Biochemist: The target is a DUF2158 domain-containing protein, with this sequence: MAKLFKDVEIGEKFVLNNGQQLIRVASIAGQTHNCIAPTCWTRFFIEDDTECLTVEELFERSDITE

The starting design is an 88-residue minibinder: SARRLAKRAVRKLIKLMNGKVDSPESIQKAKDIAKLILVLLDDLGMLKSSSFAAGVWNGMQDVINADSFSESLKKRIVKPLEEILKQL

Computed backbone of the complex, before any changes:
């Protein structure tokens, strides 16, 4: 089952259903963004009920382990 | 290592594409593996602007966006995956 964005921890990398990689960041008063893209630090706002997959979940669902 | 995990992910997606990918479970697994490949190759610094990186991105997006996997789509996906293995 897919995780929701509200359950992604601050600092955790995750992936949206469309393949966009993001990192959750702490919300700052006066700023609307709550995520950044890891390579360019583009700012994003993701709603709490958005389906997400963490990198850990991608490994689990793929049956690919270290 | 990310390189070893990337090899495993790419080989697994090739195996899926060479088989039957027609159940919801197998389709979703292919998409999850495609997303993981992008994460791992980005971590390895292999997704810099280049014709190789464009091919990887386009191939994996084709998987992520697919509703079903025709034989022509499978062939189009396997080719860039084999190129990725050569680079890993």
């Amino acid at each position: 089952m897919a995780k929701l964005f509200k359950d992604v921890e601050i600092g955790e990398k995750f992936v949206l259903n469309n393949g966009q990689q993001l990192i959750r960041v702490a919300s700052i008063a006066g700023q609307t963004h709550n995520c950044i893209a890891p390579t360019c630090w583009t700012r994003f706002f993701i709603e709490d009920d958005t389906e997400c997959l963490t990198v850990e979940e991608l490994f689990e669902r793929s049956d690919i382990t270290e | 290592s990310a390189r070893r995990l990337a090899k495993r992910a790419v080989r697994k997606l090739i195996k899926l594409m060479n088989g039957k990918v027609d159940s919801p479970e197998s389709i979703q697994k292919a998409k999850d593996i495609a997303k993981l490949i992008l994460v791992l190759l980005d971590d390895l610094g292999m997704l810099k602007s280049s014709s190789f990186a464009a091919g990887v991105w386009n191939g994996m997006q084709d998987v992520i966006n697919a509703d079903s996997f025709s034989e022509s789509l499978k062939k189009r996906i396997v080719k860039p995956l084999e190129e990725i293995l050569k680079q890993l």

All structures and outcomes here are computed predictions, with no binding measured.

The first step edits the binder's leucine 5 to lysine and aspartate 42 to serine. What happens?

Structural biologist: Predicted binding is about the same, so the starting sequence remains the working design. Lys5 gains a salt bridge to target Glu66 but loses leucine's contact with Thr65, perhaps an even trade. Position 42 only grazes the target either way.

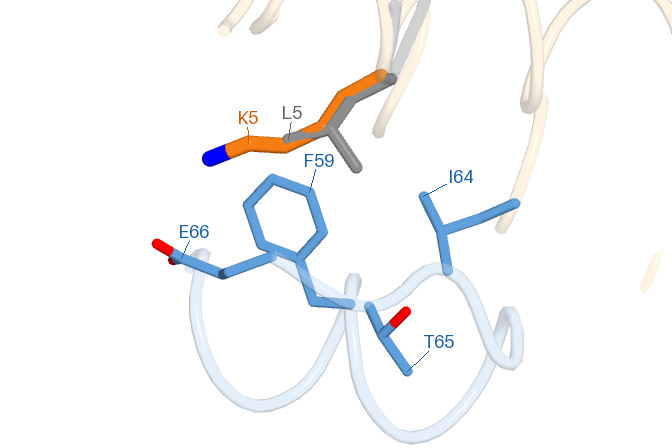
Leucine 5 to lysine, with the old side chain gray, the new one orange, and target Phe59, Ile64, Thr65 and Glu66 blue. Dashes in these pictures mark polar contacts in a single prediction; only those that persist from model to model count as bonds in the text.

Biochemist: What about alanine 9 to serine, glutamine 28 to lysine, leucine 36 to phenylalanine and leucine 38 to arginine?

Structural biologist: Again, predicted binding hardly moves, and nothing is kept. Phe36 holds target Leu58 and Phe59 but loses Ile64, while Lys28 brings positive charge near the target's positive Arg61. Ser9 and Arg38 stay peripheral.

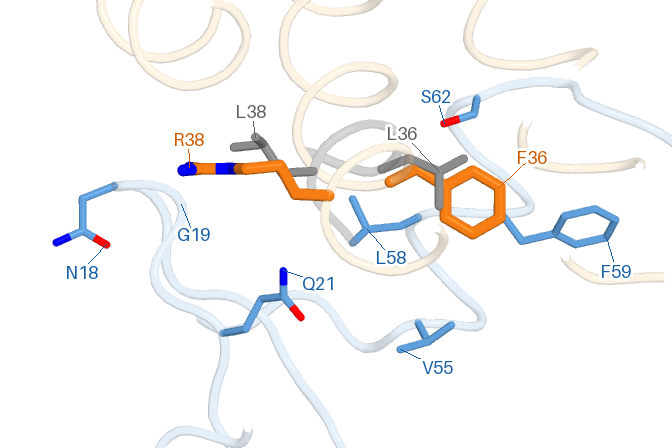
Leucine 36 to phenylalanine and leucine 38 to arginine, near target Gln21, Leu58 and Phe59.

Biochemist: And leucine 5 to valine, glutamine 28 to asparagine, aspartate 32 to phenylalanine and leucine 36 to glutamine?

Structural biologist: Modelled binding is similar, so the working design stands. Phe32 trades a salt bridge with target Arg61 for nonpolar contact with Leu58. Gln36 keeps leucine's partners and hydrogen-bonds to the target's Leu58 backbone, but binder Lys12 loses its backbone bonds to the target.

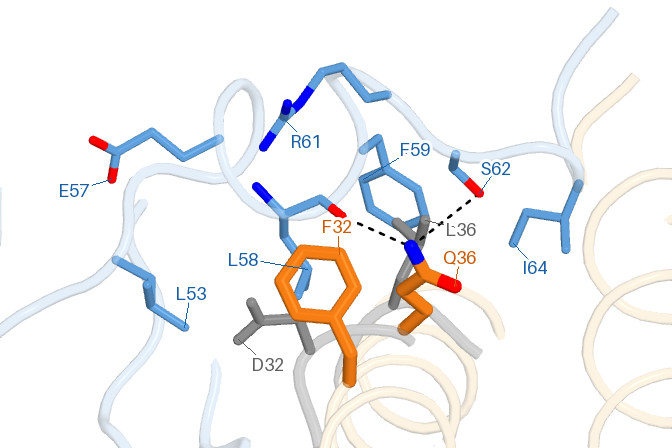
Leucine 36 to glutamine and aspartate 32 to phenylalanine, beside target Leu58, Phe59 and Arg61.

Biochemist: Next, leucine 5 to lysine, alanine 9 to phenylalanine and valine 39 to tyrosine?

Structural biologist: Predicted binding is far weaker, and the edits are dropped. No reliable complex emerges. Val39 normally rests against target Gln21 and Val55, and Lys5 was tolerated earlier, so crowding by either new ring is plausible.

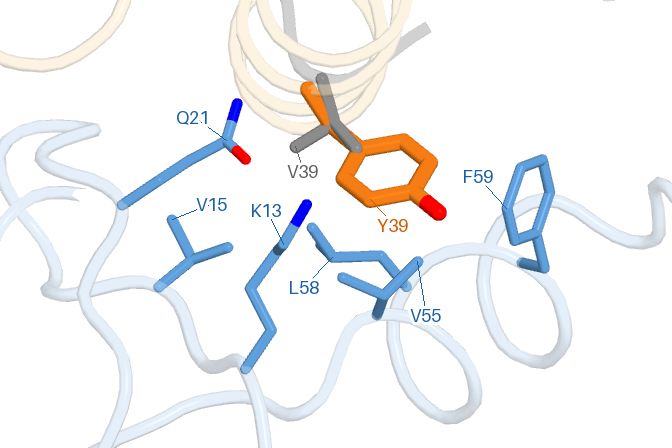
Valine 39 to tyrosine, near target Lys13, Gln21 and Val55.

Biochemist: How do alanine 53 to isoleucine and valine 56 to alanine fare?

Structural biologist: They give stronger predicted binding and enter the working design. Both lie in helix 3 without lasting target contact, so the effect may come through the binder's internal packing. Binder Asp42 gains a salt bridge to target Lys13, and binder Ile64 reaches target Gly19.

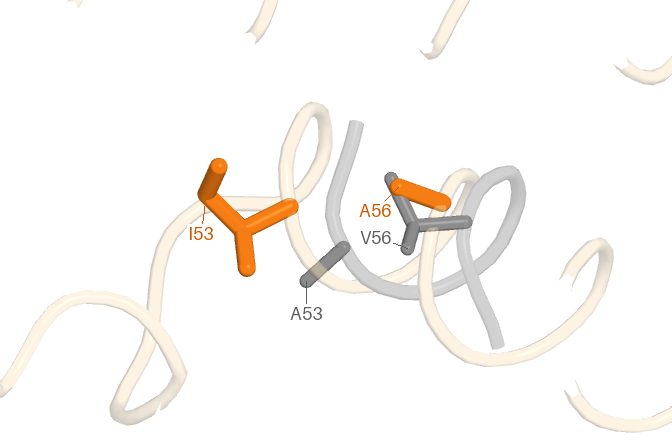
Alanine 53 to isoleucine and valine 56 to alanine, with no target residue close enough to draw.

Biochemist: Then leucine 5 to alanine with leucine 36 to tyrosine?

Structural biologist: Binding is predicted to be weaker, so neither stays. Tyr36 keeps leucine's partners, but Ala5, in helix 1, loses target Phe59, Thr65 and Glu66. Shortening that side chain may be the cost, though binder Lys29 also loses its salt bridge to target Asp63.

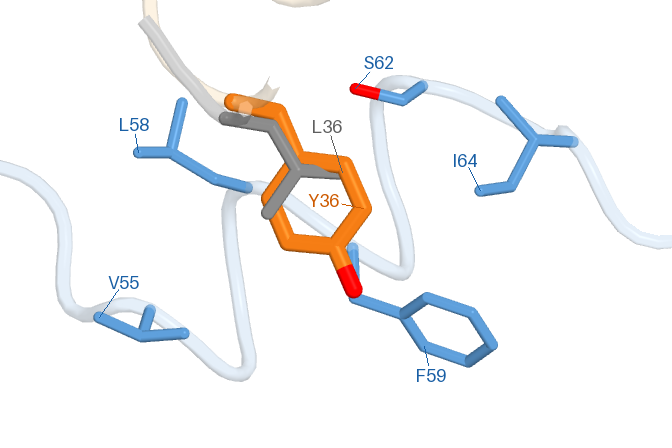
Leucine 36 to tyrosine, among target Leu58, Phe59 and Ile64.

Biochemist: What follows from alanine 9 to leucine, glutamine 28 to leucine, aspartate 32 to glutamate and the binder's isoleucine 64 to valine?

Structural biologist: Much weaker predicted binding, and all are discarded. The binder cannot be placed with confidence, so contacts offer no explanation, although this is another step that enlarges Ala9.

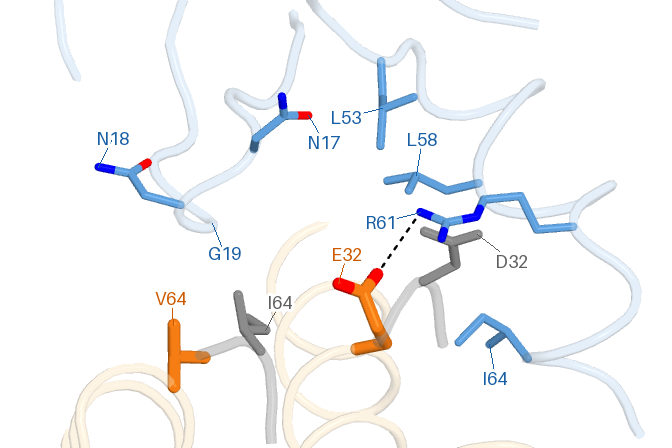
Binder aspartate 32 to glutamate and isoleucine 64 to valine, near target Asn18, Gly19 and Arg61.

Biochemist: And leucine 5 to methionine, aspartate 32 to tyrosine, isoleucine 33 to leucine and glycine 45 to histidine?

Structural biologist: Predicted binding is stronger, and all are carried forward. Met5 and Leu33 each add contact with target Ile64. In helix 2, Tyr32 replaces the salt bridge to target Arg61 with a hydrogen bond and lies against Leu53 and Leu58. His45, in a loop, makes no lasting target contact. Broader nonpolar coverage may help, but no edit is isolated.

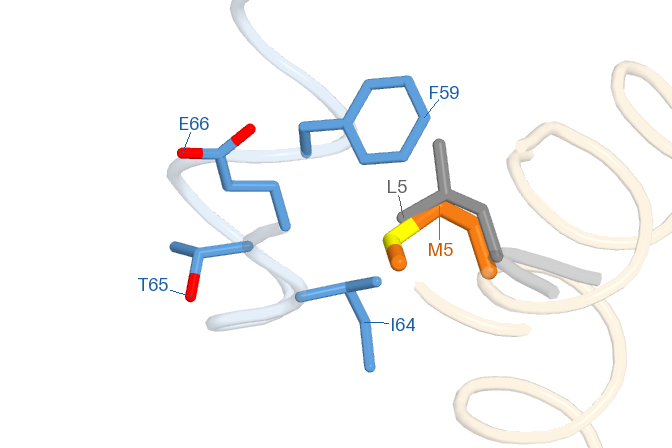
Leucine 5 to methionine, beside target Phe59, Ile64, Thr65 and Glu66.

Biochemist: What about arginine 8 to lysine, leucine 33 to phenylalanine, aspartate 42 to glutamate and aspartate 43 to valine?

Structural biologist: This step makes modelled binding far weaker and is set aside. The complex is too uncertain to read. Valine cannot form Asp43's salt bridge with target Lys13, and Phe33 may be too bulky, but both are inferences.

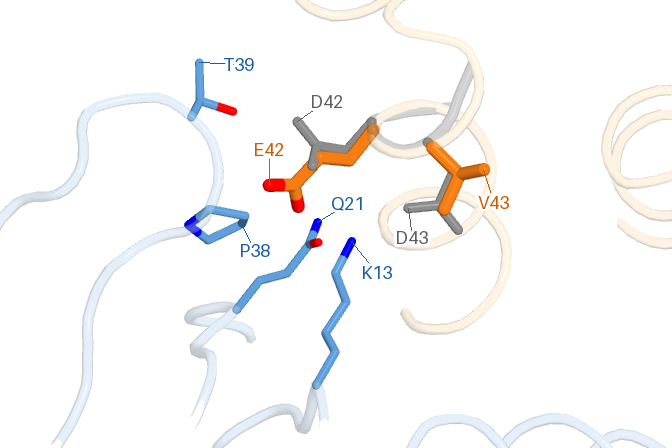
Aspartate 42 to glutamate and aspartate 43 to valine, overlaid on the earlier pose near target Lys13 and Thr39.

Biochemist: Now the binder's methionine 5 to arginine, leucine 36 to methionine, leucine 40 to methionine and isoleucine 64 to leucine?

Structural biologist: The prediction is weaker binding, so none is kept. Arg5 pairs with target Glu66, but positions 5 and 36 both lose target Ile64. Met40 loses target Phe59, and binder Leu64 loses target Gly19. The new charge pair apparently cannot repay the lost packing.

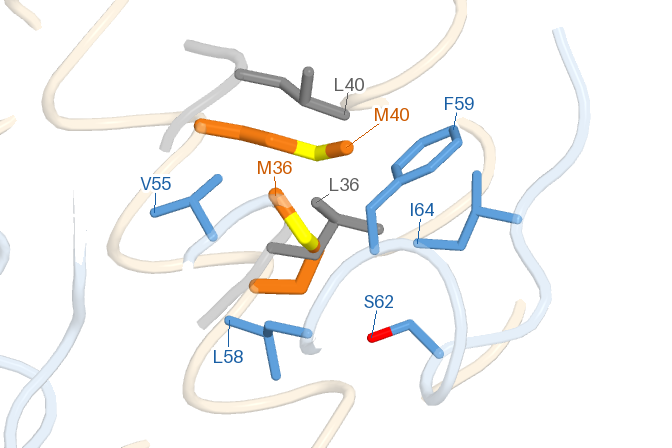
Leucine 36 to methionine and leucine 40 to methionine, near target Leu58, Phe59 and Ile64.

Biochemist: How about arginine 4 to isoleucine, leucine 36 to isoleucine and aspartate 42 to serine?

Structural biologist: Predicted binding comes out weaker, leaving the working design unchanged. Ser42 loses the hydrogen bond to target Thr39, and binder Lys29 loses target Arg61 and Asp63. Ile36 keeps the same neighbours, though branching near the backbone may suit the helix less well.

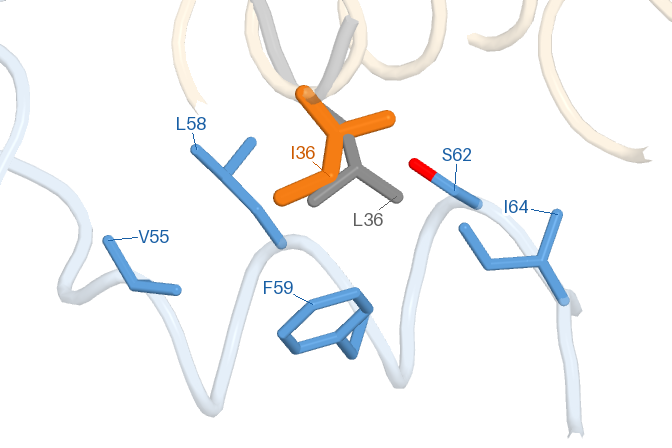
Leucine 36 to isoleucine, among target Leu58, Phe59 and Ile64.

Biochemist: And lysine 12 to arginine with valine 39 to isoleucine?

Structural biologist: Weaker binding is predicted, and both are dropped. Each keeps its old partners, with Arg12 adding target Ile64 and Ile39 adding target Lys13. Binder Lys29 slips off target Arg61, but the contacts do not clearly explain the decline.

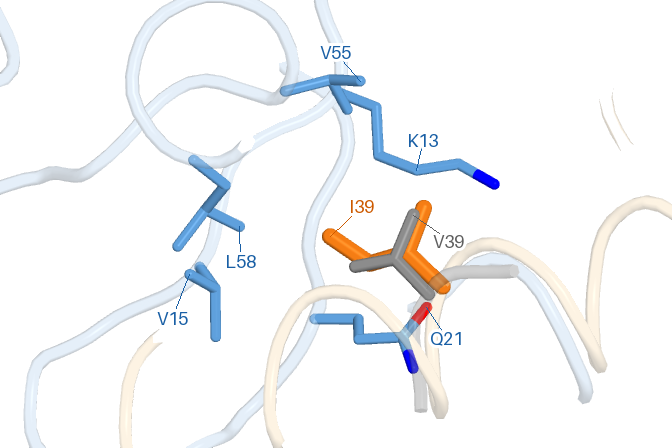
Valine 39 to isoleucine, beside target Lys13, Gln21 and Val55.

Biochemist: What do alanine 9 to histidine and lysine 48 to isoleucine do?

Structural biologist: They make predicted binding much weaker and are not retained. His9 meets target Phe59 instead of Ile64, while binder Met5 loses target Ile64, Thr65 and Glu66. Position 48 is in a loop off the interface, so the larger residue at 9 probably disturbs the fit of helix 1.

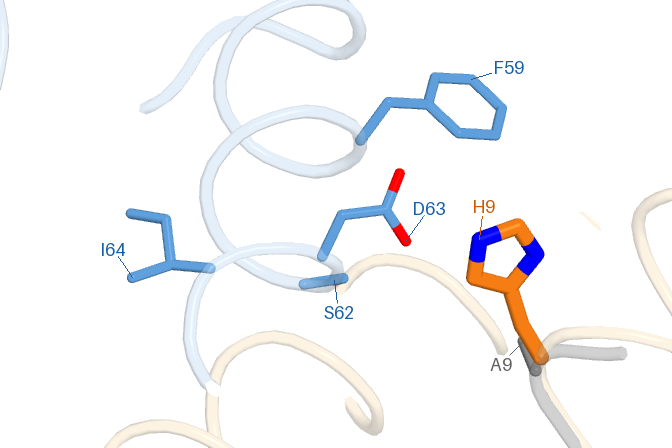
Alanine 9 to histidine, near target Phe59 and Ile64.

Biochemist: Next, arginine 8 to glutamine and tyrosine 32 to tryptophan?

Structural biologist: Computed binding stays level, and neither is adopted. Gln8 preserves the hydrogen bond to the target's Thr65 backbone, which needs no charge. Trp32 still covers target Leu58 and Arg61, although it loses Leu53 and tyrosine's hydrogen bond.

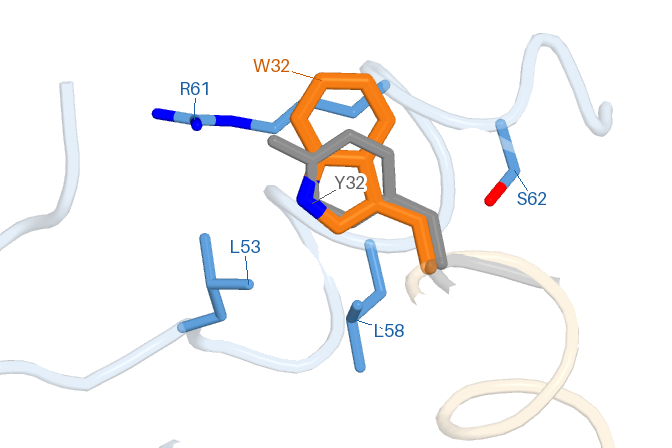
Tyrosine 32 to tryptophan, beside target Leu53, Leu58 and Arg61.

Biochemist: And alanine 2 to lysine, methionine 5 to leucine, lysine 20 to aspartate and tyrosine 32 to aspartate?

Structural biologist: There is little change in predicted binding, so the working design stands. Leu5 matches methionine's contacts, Asp32 restores the salt bridge to target Arg61, and positions 2 and 20 stay off the interface. These reversals suggest that neither Met5 nor Tyr32 is essential to the earlier gain.

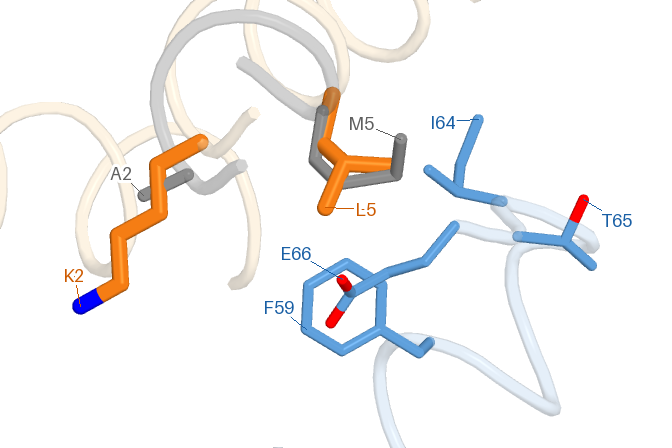
Methionine 5 to leucine and alanine 2 to lysine, with target Phe59, Ile64, Thr65 and Glu66.

Biochemist: What about lysine 35 to leucine and leucine 36 to valine?

Structural biologist: Modelled binding is far weaker, and both are discarded. These helix 2 positions keep their partners, yet helix 1 loses contacts: Met5 with target Thr65, Ala9 with target Ile64, and Lys12 with target Ser62. A shorter side chain at 36 might shift the binder, though the size of the drop is hard to explain.

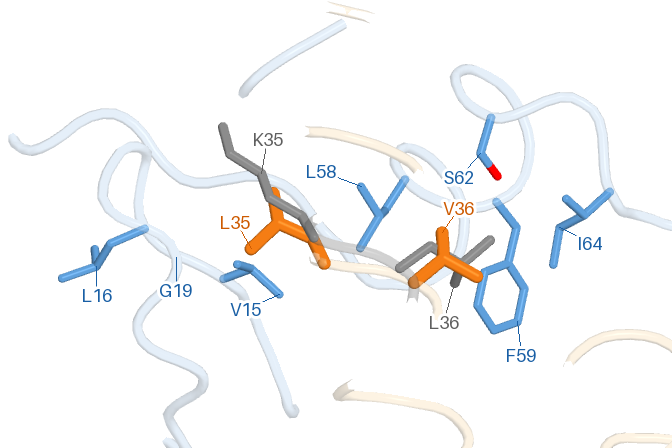
Leucine 36 to valine and lysine 35 to leucine, near target Val15, Leu58 and Phe59.

Biochemist: Then leucine 36 to phenylalanine with valine 39 to serine?

Structural biologist: That pair is dropped too, with much weaker predicted binding and no dependable complex. Phe36 was tolerated in an earlier background, which casts suspicion on Ser39, a small polar replacement for the valine against target Val55.

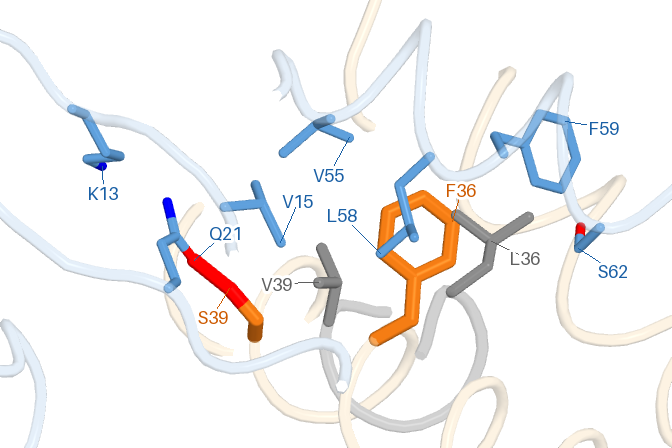
Leucine 36 to phenylalanine and valine 39 to serine, near target Gln21, Val55 and Phe59.

Biochemist: How do leucine 38 to alanine, glutamate 82 to lysine and lysine 86 to alanine fare?

Structural biologist: Predicted binding grows stronger, and all join the working design. Position 38 hydrogen-bonds to target Gln21 through its own backbone, so alanine keeps that bond. Positions 82 and 86 lie off the interface in helix 4. Binder Asn65 gains a hydrogen bond to the target's Asn18 backbone, but which edit helps is unclear.

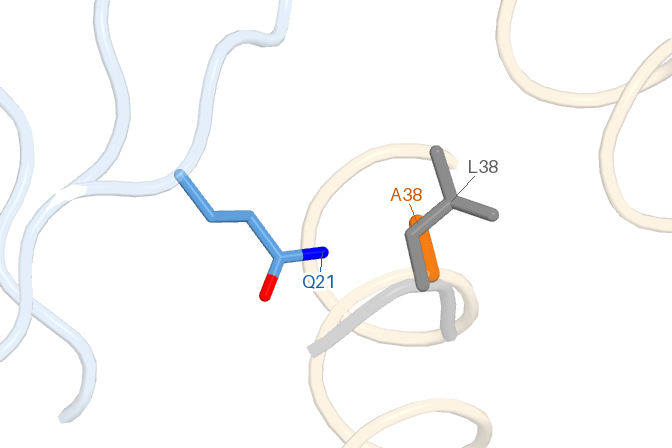
Leucine 38 to alanine, beside target Gln21.

Biochemist: And the binder's leucine 33 to isoleucine, aspartate 62 to glutamate and serine 72 to lysine?

Structural biologist: Predicted binding is essentially unchanged, and none is kept. Ile33 loses target Ile64 but hydrogen-bonds through its backbone to target Ser62, perhaps compensating. The other edited residues make no lasting target contact.

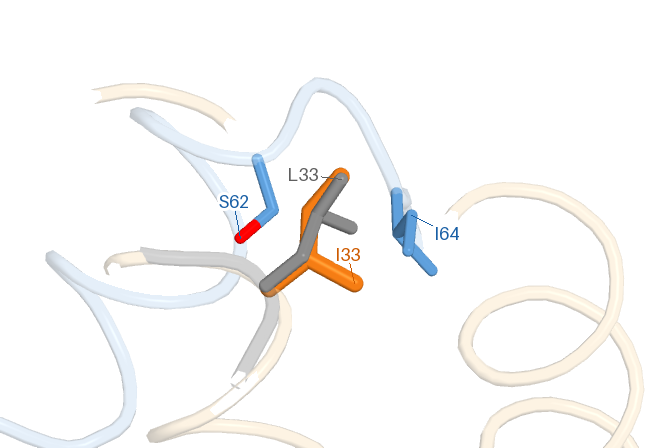
Leucine 33 to isoleucine, beside target Ser62 and Ile64.

Biochemist: Which design is best overall?

Structural biologist: The working design, whose predicted binding is far stronger than at the start. It carries Met5, Tyr32, Leu33, Ala38, His45, Ile53, Ala56, Lys82 and Ala86: SARRMAKRAVRKLIKLMNGKVDSPESIQKAKYLAKLIAVLLDDLHMLKSSSFIAGAWNGMQDVINADSFSESLKKRIVKPLKEILAQL

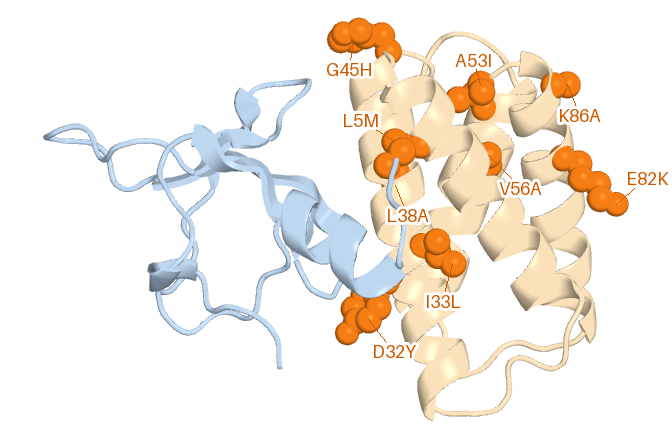
The final complex, with the target pale blue, the binder pale orange and side chains that differ from the start as orange spheres.

Biochemist: So what does this target want from a binder?

Structural biologist: The predictions favor nonpolar coverage of target Leu58, Phe59 and Ile64 by helices 1 and 2. That means methionine or leucine at binder position 5, leucine or isoleucine at 33, and leucine at 36, where no step with a replacement does better. They also favor a small residue at 9 and valine at 39, against target Gln21 and Val55. Position 32 accepts an aromatic ring or aspartate beside target Arg61.

Around that patch, the favored design matches charges: binder Arg4 with target Glu66, Lys29 with target Asp63, and Asp42 and Asp43 with target Lys13. Binder Arg8, Lys12 and Asn65 hydrogen-bond to the target backbone, and Lys35 lies along target Val15 and Leu58.

The predictions argue against bulk at 9, alanine at 5, branching near the backbone at 36, and replacing Val39, Lys35 or Asp43. Each warning is an inference, since those edits always come with others.